# Designing a helical minibinder against SEC31

The starting design was a 66-residue helical minibinder that lay with its second and third helices against a largely helical region of SEC31, a protein transport protein from the Leotiomyceta fungi.

Target sequence: MAGPPMGGPPPAAQPTPPPPRAAAPPPKPRHPAGDRSHIPANAQRMVDVLSQDMQRVASKAPQNFAPQVKDTQKRLNLLFDHLNNEELVKPATIDQLNQLAEAIAGKNYDLAQQIQVDVQKNKTEECGNWMVGVKRLISMSKATP

Starting binder sequence: LSRFRERYSGYSEAELRQMLRFHKALRAELKQNSDDDEADEEDEKLLSETEEEIVEIRIYLAYLAQ

In silico complex, binder last:
């Protein structure tokens, strides 16, 4: 009885190698900063609520706080740009941010803060300068009840 | 010409007190974030700027009361 041959012929069939996956397709054209016409339906509520609360805070803040109001708006706009381009922020985080937005809409800013902390702790790679904007909006909302 | 006067003379006393209330409320929230280990360097900078503003508004209000 012979053992199996060690170097049996390789199967002759090979599929044609798949075409090389392009190293990347060219990046999708990014929608310009400030465009909001491509916000996914599952994120539109959060964008509306955060924008409305930012406008409320801006109307109540003193004039000498205007630079900080403007900076907070710029950081929130980063989040909205990411959502409009469907980048960085994953679906589970969008769900949490929708819950945060509903807490803000209900004026439950302590709950909004708890959700913000949870997102920052558990989704760190998704959180950049836009999360600073969310933190600041919550703090300013608590200061302008 | 006092730098306080240049900064604050365009506001009524009621407006200055509203400004003071806002900054004091924001200070309280930013301090709570720091105590909960939720503050970052940008929040600490904002807290410092807010505390500075409270002091300056109080000085100007005291000047107006003379």
């Amino acid at each position: 009885m012979a053992g199996p041959p060690m170097g049996g012929p390789p199967p002759a069939a090979q599929p044609t190698p798949p075409p090389p996956r392009a190293a990347a397709p060219p990046p999708k054209p990014r929608h310009p900063a400030g465009d909001r016409s491509h916000i996914p339906a599952n994120a539109q509520r959060m964008v509306d609520v955060l924008s409305q609360d930012m406008q409320r805070v801006a109307s109540k803040a003193p004039q000498n706080f205007a630079p900080q109001v403007k900076d907070t708006q710029k950081r929130l706009n980063l989040l909205f740009d990411h959502l409009n381009n469907e980048e960085l922020v994953k679906p589970a985080t969008i769900d949490q941010l929708n819950q945060l937005a509903e807490a803000i809409a209900g004026k439950n800013y302590d709950l909004a803060q708890q959700i913000q902390v949870d997102v920052q702790k558990n989704k760190t790679e998704e959180c950049g300068n836009w999360m600073v904007g969310v933190k600041r909006l919550i703090s300013m909302s608590k200061a302008t009840p | 010409l006092s730098r306080f006067r240049e900064r604050y003379s365009g506001y009524s006393e009621a407006e200055l007190r509203q400004m003071l209330r806002f900054h004091k409320a924001l200070r309280a929230e930013l301090k709570q974030n720091s105590d909960d280990d939720e503050a970052d360097e940008e929040d600490e900078k904002l807290l410092s700027e807010t505390e500075e503003e409270i002091v300056e508004i109080r000085i100007y209000l005291a000047y107006l009361a003379q």

On the binder's second helix, M19, F22 and L26 covered a mostly nonpolar stretch of the target that included P62 and F65, while E29 and N33 reached toward K142 and Q113. The acidic D40, E42 and D43, in the following loop and third helix, formed salt bridges with the target's K135, R75 and R136. Further along, L46 rested against F65 and Q68, and E53 hydrogen-bonded to N64. Throughout, residues numbered below 60 belong to the binder, and those from 60 upward to the target.

All structures and changes in binding described here were computed, and none was measured. Each variant was built on, and compared with, the best design up to that point, called the parent.

## The surface around F65 and the basic patch

The first variant combined E38K with L46F, and its predicted affinity was higher. F46 kept the leucine's contacts with the target's F65 and Q68 and also reached R136, whereas K38 gave up the glutamate's contact with V117. An aromatic ring can lie against both another ring and an arginine, which makes L46F the likelier contributor, although the mutations were not separated. Both were carried forward.

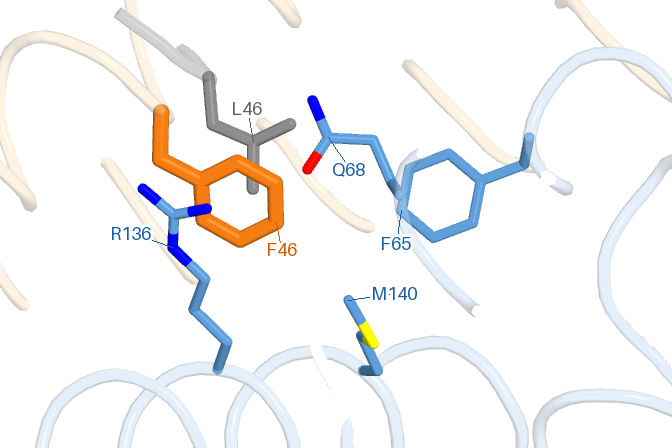
L46F beside target F65, Q68, R136 and M140, with the old side chain gray, the new one orange and target residues blue. Throughout, dashed lines are the polar contacts of just the one model drawn; some don't hold up in repeat predictions, and the text doesn't count them.

Q18D, F22R, A25L and D40E together were strongly disfavored by the calculation. The model could not place this variant reliably, so its contacts are unknown. In the parent, F22 sat among the target's A61, P62, F65 and T144, and a charged arginine would plausibly suit that pocket poorly, but any of the other mutations could have contributed.

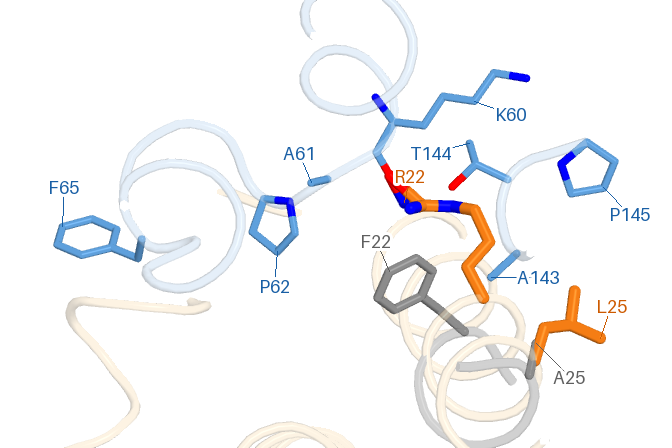
F22R and A25L near target A61, P62, F65, A143 and T144.

With L30M, D43F and I57V, predicted affinity was much lower. F43 still touched the target's K135 but could not replace the aspartate's salt bridge. The other changes were peripheral: position 30 only grazed S139 before and after, and V57 lost a faint contact with N64. The missing charge pair was the most evident suspect.

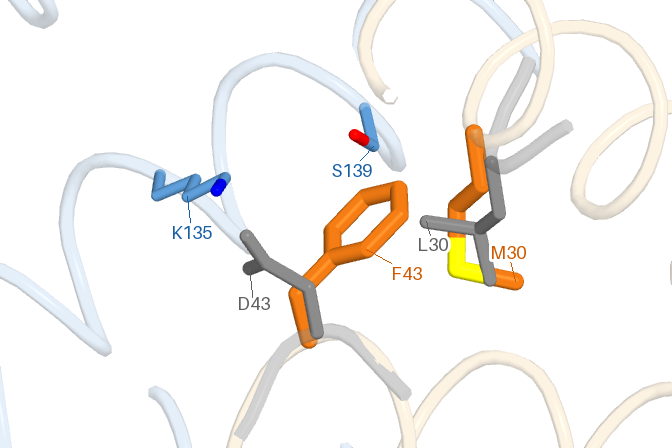
D43F and L30M with target K135 and S139.

The pair D43N and I57Q was also predicted to be highly deleterious. Asparagine is close to aspartate in shape but uncharged, and N43 left K135, merely brushing Q68 and R136. Q57 found no stable partner. The binder shifted, drawing L26 away from the target's S139 and A143. This again suggested a role for the charge at 43, though position 57 had changed both times.

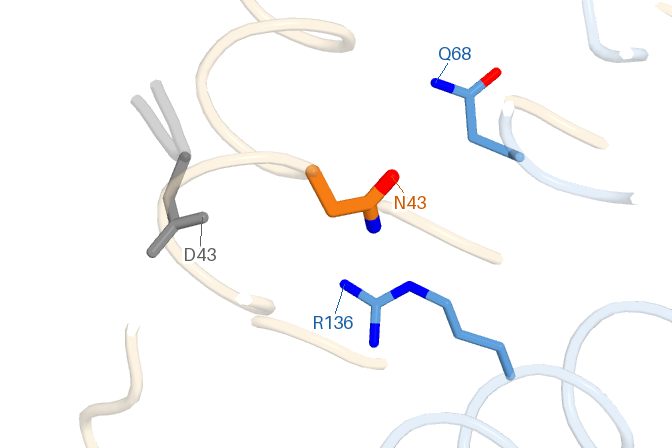
D43N near target Q68 and R136, with the old binder overlaid on the new pose.

The calculation strongly disfavored L30I, E42Q and F46Y as a set. Q42 retained a hydrogen bond to the target's R136 but lost the salt bridges to R75 and R136. Y46 stayed against Q68 and R136 while losing F65, perhaps because its hydroxyl made the ring sit differently. I30, like the leucine, hardly met S139. Either the charge or the ring contact might have accounted for the loss.

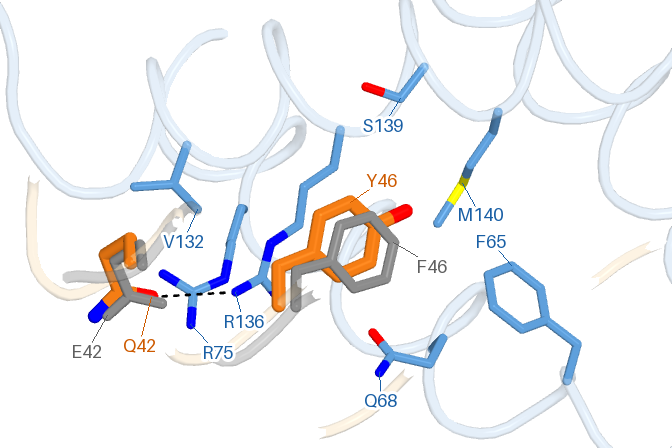
F46Y and E42Q among target F65, Q68, R75, V132 and R136.

## The rim near K142 and N64

E29A, D36L, A39L and E53A were jointly predicted to be neutral. A29 still touched the target's K142, L36 gained a contact with Q113, and L39 made no lasting contact. A53 lost the glutamate's hydrogen bond to N64. Neither glutamate appeared essential, unless gains elsewhere masked their loss. The parent was retained.

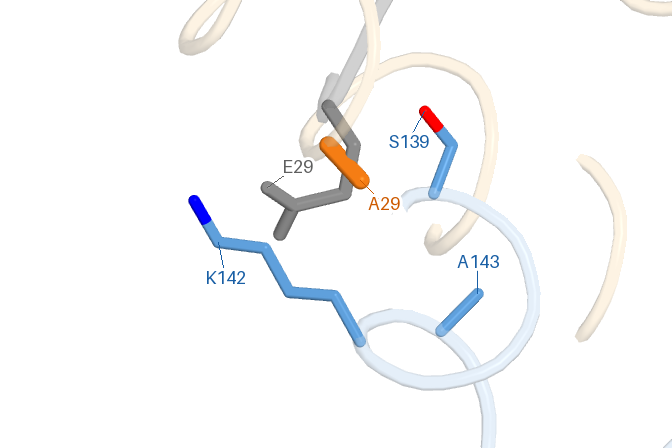
E29A alongside target S139, K142 and A143.

Pairing Y11F with E53A left predicted affinity essentially unchanged, and neither was adopted. F11 lay against the target's Q63 as the tyrosine had, so the hydroxyl seemed dispensable. The hydrogen bond from position 53 to N64 was again removed at no evident cost, a reminder that an exposed hydrogen bond may be worth little when water can take its place.

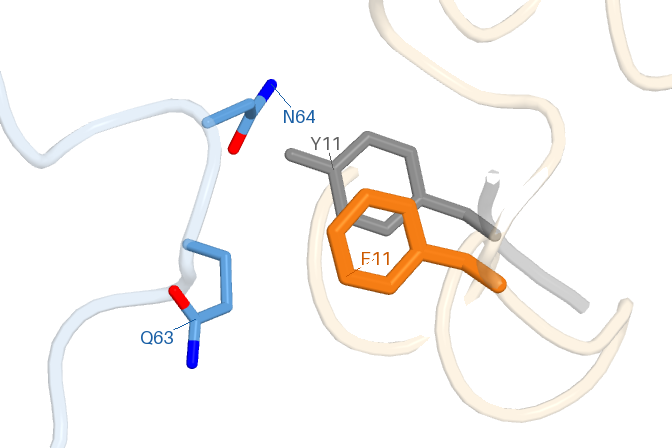
Y11F next to target Q63 and N64.

## The P62 pocket and the center of the interface

Predicted affinity was far lower for the variant carrying Q18F, F22Y and D43P. F18 gained contact with the target's P62, and Y22 stayed in its pocket with a new hydrogen bond to T144. However, P43 lost the bridge to K135, and proline can also distort a helix. The binder shifted, and although its D37 now paired with K135, the added contacts evidently did not compensate.

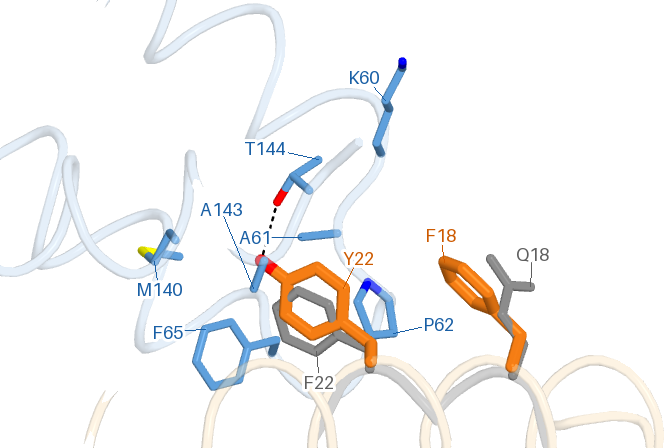
F22Y and Q18F near target A61, P62, F65 and T144.

A25W, E49N and I57N were predicted to be severely deleterious in combination, and no dependable complex emerged. The original residues had only skimmed the target's A143, Q68 and N64, respectively, so lost contacts explained little. Tryptophan may have been too bulky at 25, or the asparagines may have weakened the third helix.

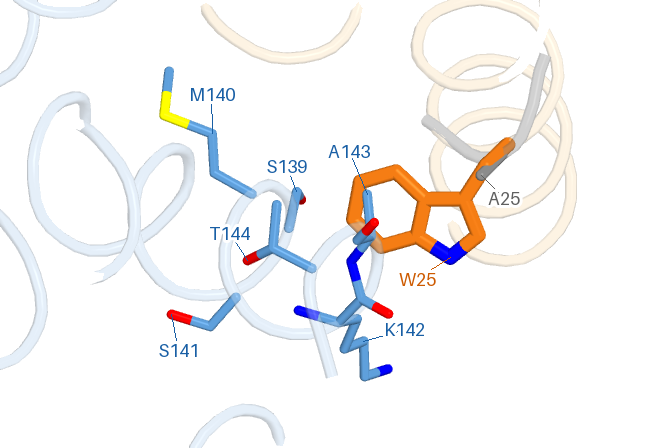
A25W near target K142, A143 and T144, with the variant overlaid on the earlier design's pose.

D43E with F46E was heavily disfavored by the calculation. E46 formed a salt bridge with the target's R136 but abandoned F65 and Q68. E43 kept its charge yet no longer engaged K135. The binder moved, and L26 lost F65 and S139. A new salt bridge was apparently a poor exchange for the ring, and side-chain length may have mattered at 43 as well as charge.

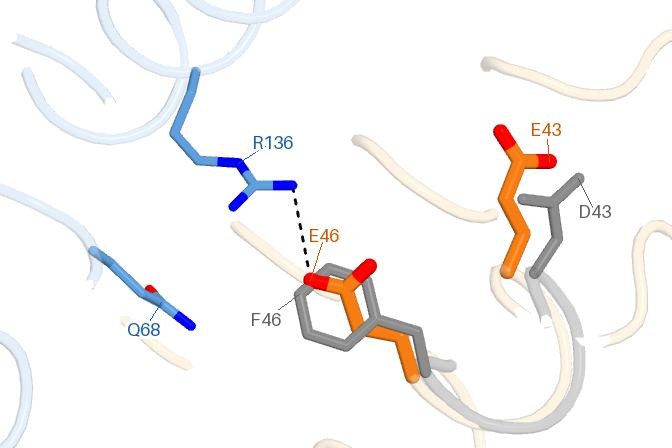
F46E and D43E near target Q68 and R136, with the old binder overlaid on the new pose.

For Y11F, L26Q, E29S and F46H, predicted affinity was much lower, and the binder's position was uncertain. Y11F and a small residue at 29 had been tolerated before. Suspicion therefore fell on L26Q and F46H, which made both of those neighbors of the target's F65 more polar.

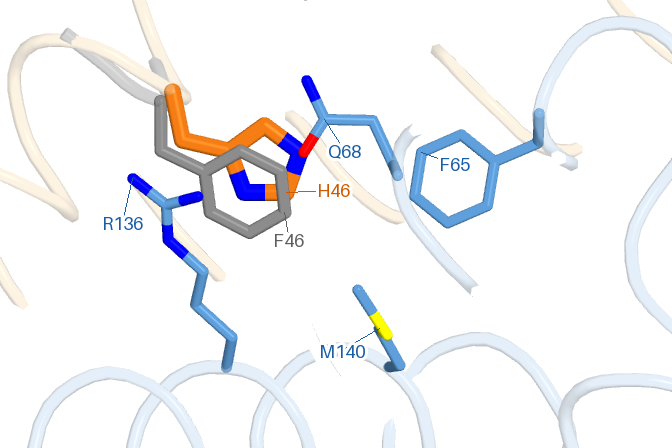
F46H near target F65, Q68, R136 and M140, with the variant overlaid on the earlier design's pose.

## The N64, F65 and Q68 face

The combination of H23L, D37E and E53F was favored by the calculation. Where E53 had hydrogen-bonded to the target's N64, F53 spread across N64, F65 and Q68. L23 kept the histidine's contact with F65 using a less polar side chain, and E37, like D37, had no consistent partner. The binder's L26 and F46 also reached M140, while Y11 left Q63. Fuller nonpolar cover of F65 was a reasonable explanation, and would fit the earlier indifference to alanine at 53. This variant became the parent.

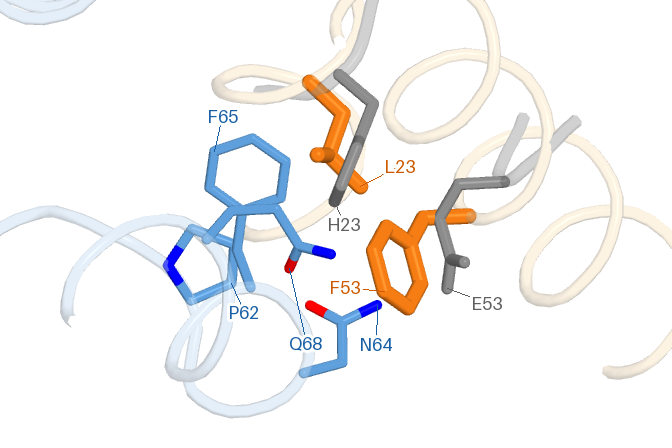
E53F and H23L around target P62, N64, F65 and Q68.

A25S, K38S, E49K and F53W together gave a far lower predicted affinity. W53 still covered the target's N64 and F65 and hydrogen-bonded to Q68, which K49 now touched too. S25 stayed against A143, S38 remained out of contact, and M19 lost N64. These modest changes did not explain so large a drop.

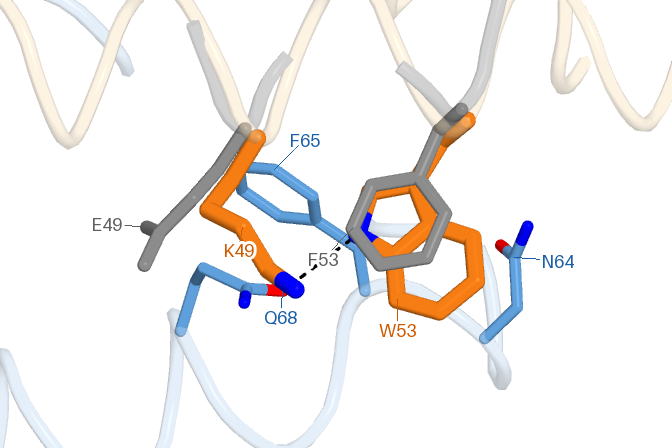
F53W and E49K beside target N64, F65 and Q68.

## From the P62 pocket to Q113

The next variant, with F22I, F46Y and T50F, was predicted to be very deleterious, and it could not be positioned with confidence. All these sites bordered the target's F65 in the parent. Isoleucine may have underfilled the pocket at 22, and phenylalanine may have crowded position 50, where threonine had made only glancing contact. F46Y had now appeared in two unfavorable variants, though never alone.

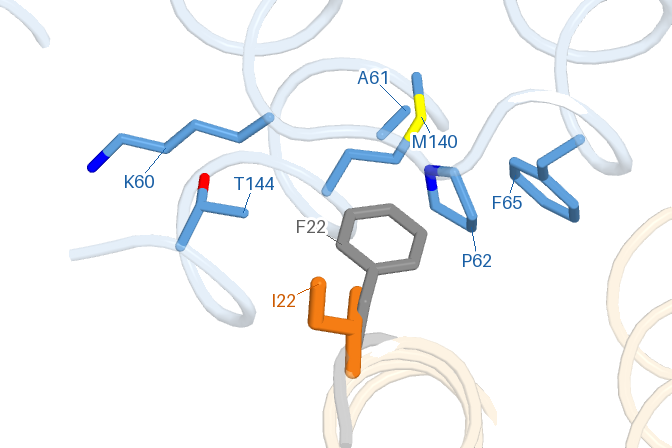
F22I near target A61, P62, F65 and T144, with the variant overlaid on the earlier design's pose.

Introducing F22W, E29A, N33Q and D36N was predicted to be beneficial. W22 kept the contacts with the target's A61, P62 and F65, extended to M140 and A143, and hydrogen-bonded to T144. Q33 lost the asparagine's bond to S139 but engaged Q113 and the backbone of K135. N36 bonded to Q113, where the aspartate had been idle, and A29 nestled against S139 and K142 without the former salt bridge. Nearby, the binder's E37 now bonded to Q116.

Tyrosine at 22 had also reached T144, so the broader coverage was what distinguished tryptophan. Better pocket filling and the polar network around Q113 may both have helped, and all four mutations passed into the new parent.

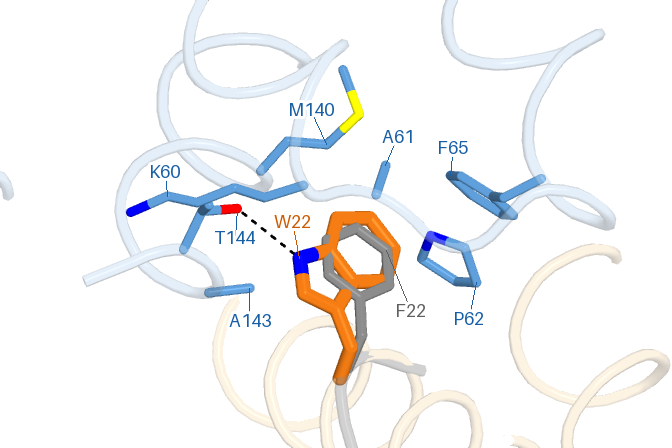
F22W among target A61, P62, F65, M140, A143 and T144.

## The loop and its polar neighbors

N36Q, E37D and E42Q made no appreciable difference to predicted affinity and were not kept. Q36 touched the target's Q113 without the hydrogen bond, and the shorter D37 kept V117 but lost Q116 and K135. Q42 replaced the salt bridges to R75 and R136 with hydrogen bonds. The charge at 42 thus seemed dispensable here, which pointed toward F46Y in the earlier variant that also carried E42Q, although the parents differed.

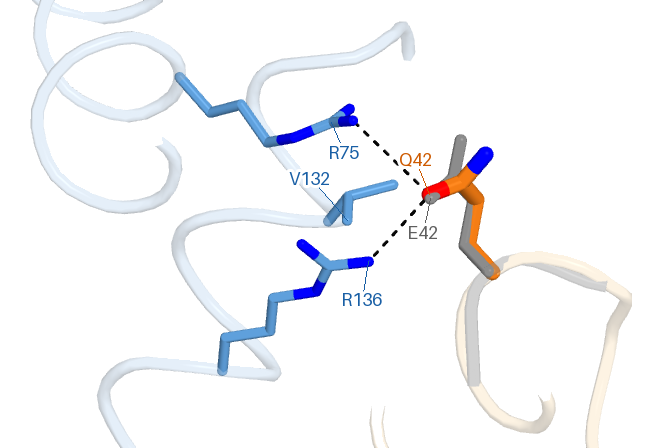
E42Q with target R75, V132 and R136.

A29Y, E37Q and D40N were likewise predicted to be neutral, leaving the parent in place. Y29 added a hydrogen bond to the target's Q113, while Q33 lost its backbone bond to that residue. Q37 kept Q116 and V117 and exchanged its salt bridge with K135 for a hydrogen bond. N40 lost its bridge and only brushed K135. The loop's charges looked replaceable, at least while D43 remained.

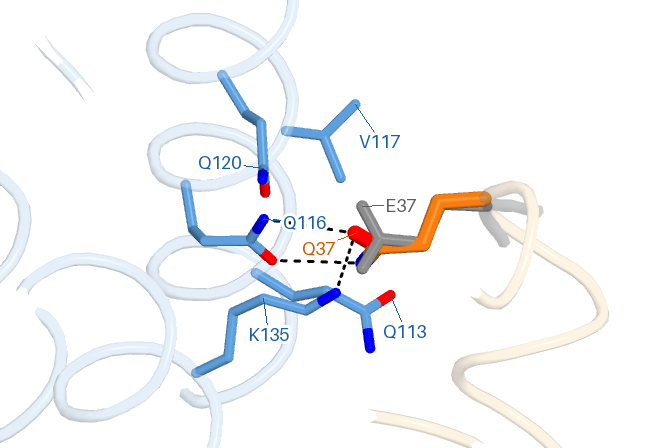
E37Q near target Q113, Q116, V117 and K135.

## The interface as a whole

The best design overall carried W22, L23, A29, Q33, N36, E37, K38, F46 and F53 as its changes from the start. Its predicted affinity was far higher than that of the starting design, and its interface was modelled with confidence.

Final binder sequence: LSRFRERYSGYSEAELRQMLRWLKALRAALKQQSDNEKADEEDEKFLSETEEFIVEIRIYLAYLAQ

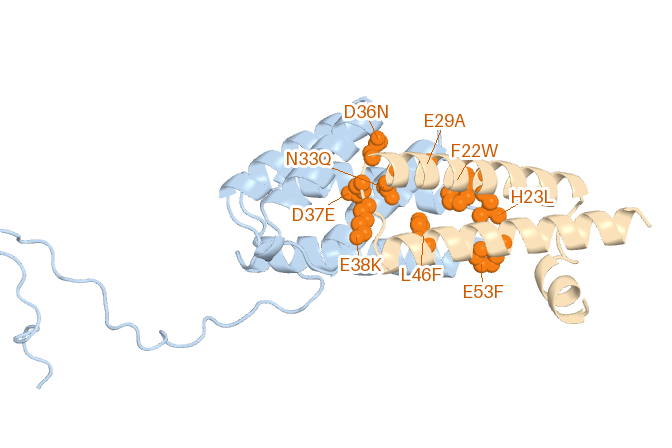
The final complex, with the target pale blue, the binder pale orange and side chains that differ from the start shown as orange spheres.

Mutations always came in groups, so individual preferences remained inferences. Above all, the predictions favored nonpolar cover of the target's F65 and its neighbors P62, M140 and A143: tryptophan at binder position 22, leucines at 23 and 26, and phenylalanines at 46 and 53. They also favored keeping aspartate at 43 opposite K135, since every variant that replaced it was strongly disfavored, even with glutamate. Amides at 33 and 36 suited Q113, while the acids at 29, 37, 40 and 42 could be exchanged in some combinations without predicted cost.

The predictions argued against polar or charged replacements at 26 and 46, and against arginine, isoleucine or tyrosine at 22. More tentatively, they argued against enlarging the residues at 25 and 50, using tryptophan at 53, or replacing I57. What they favored was a closely fitted hydrophobic center, an aspartate paired with K135 and an adaptable polar rim.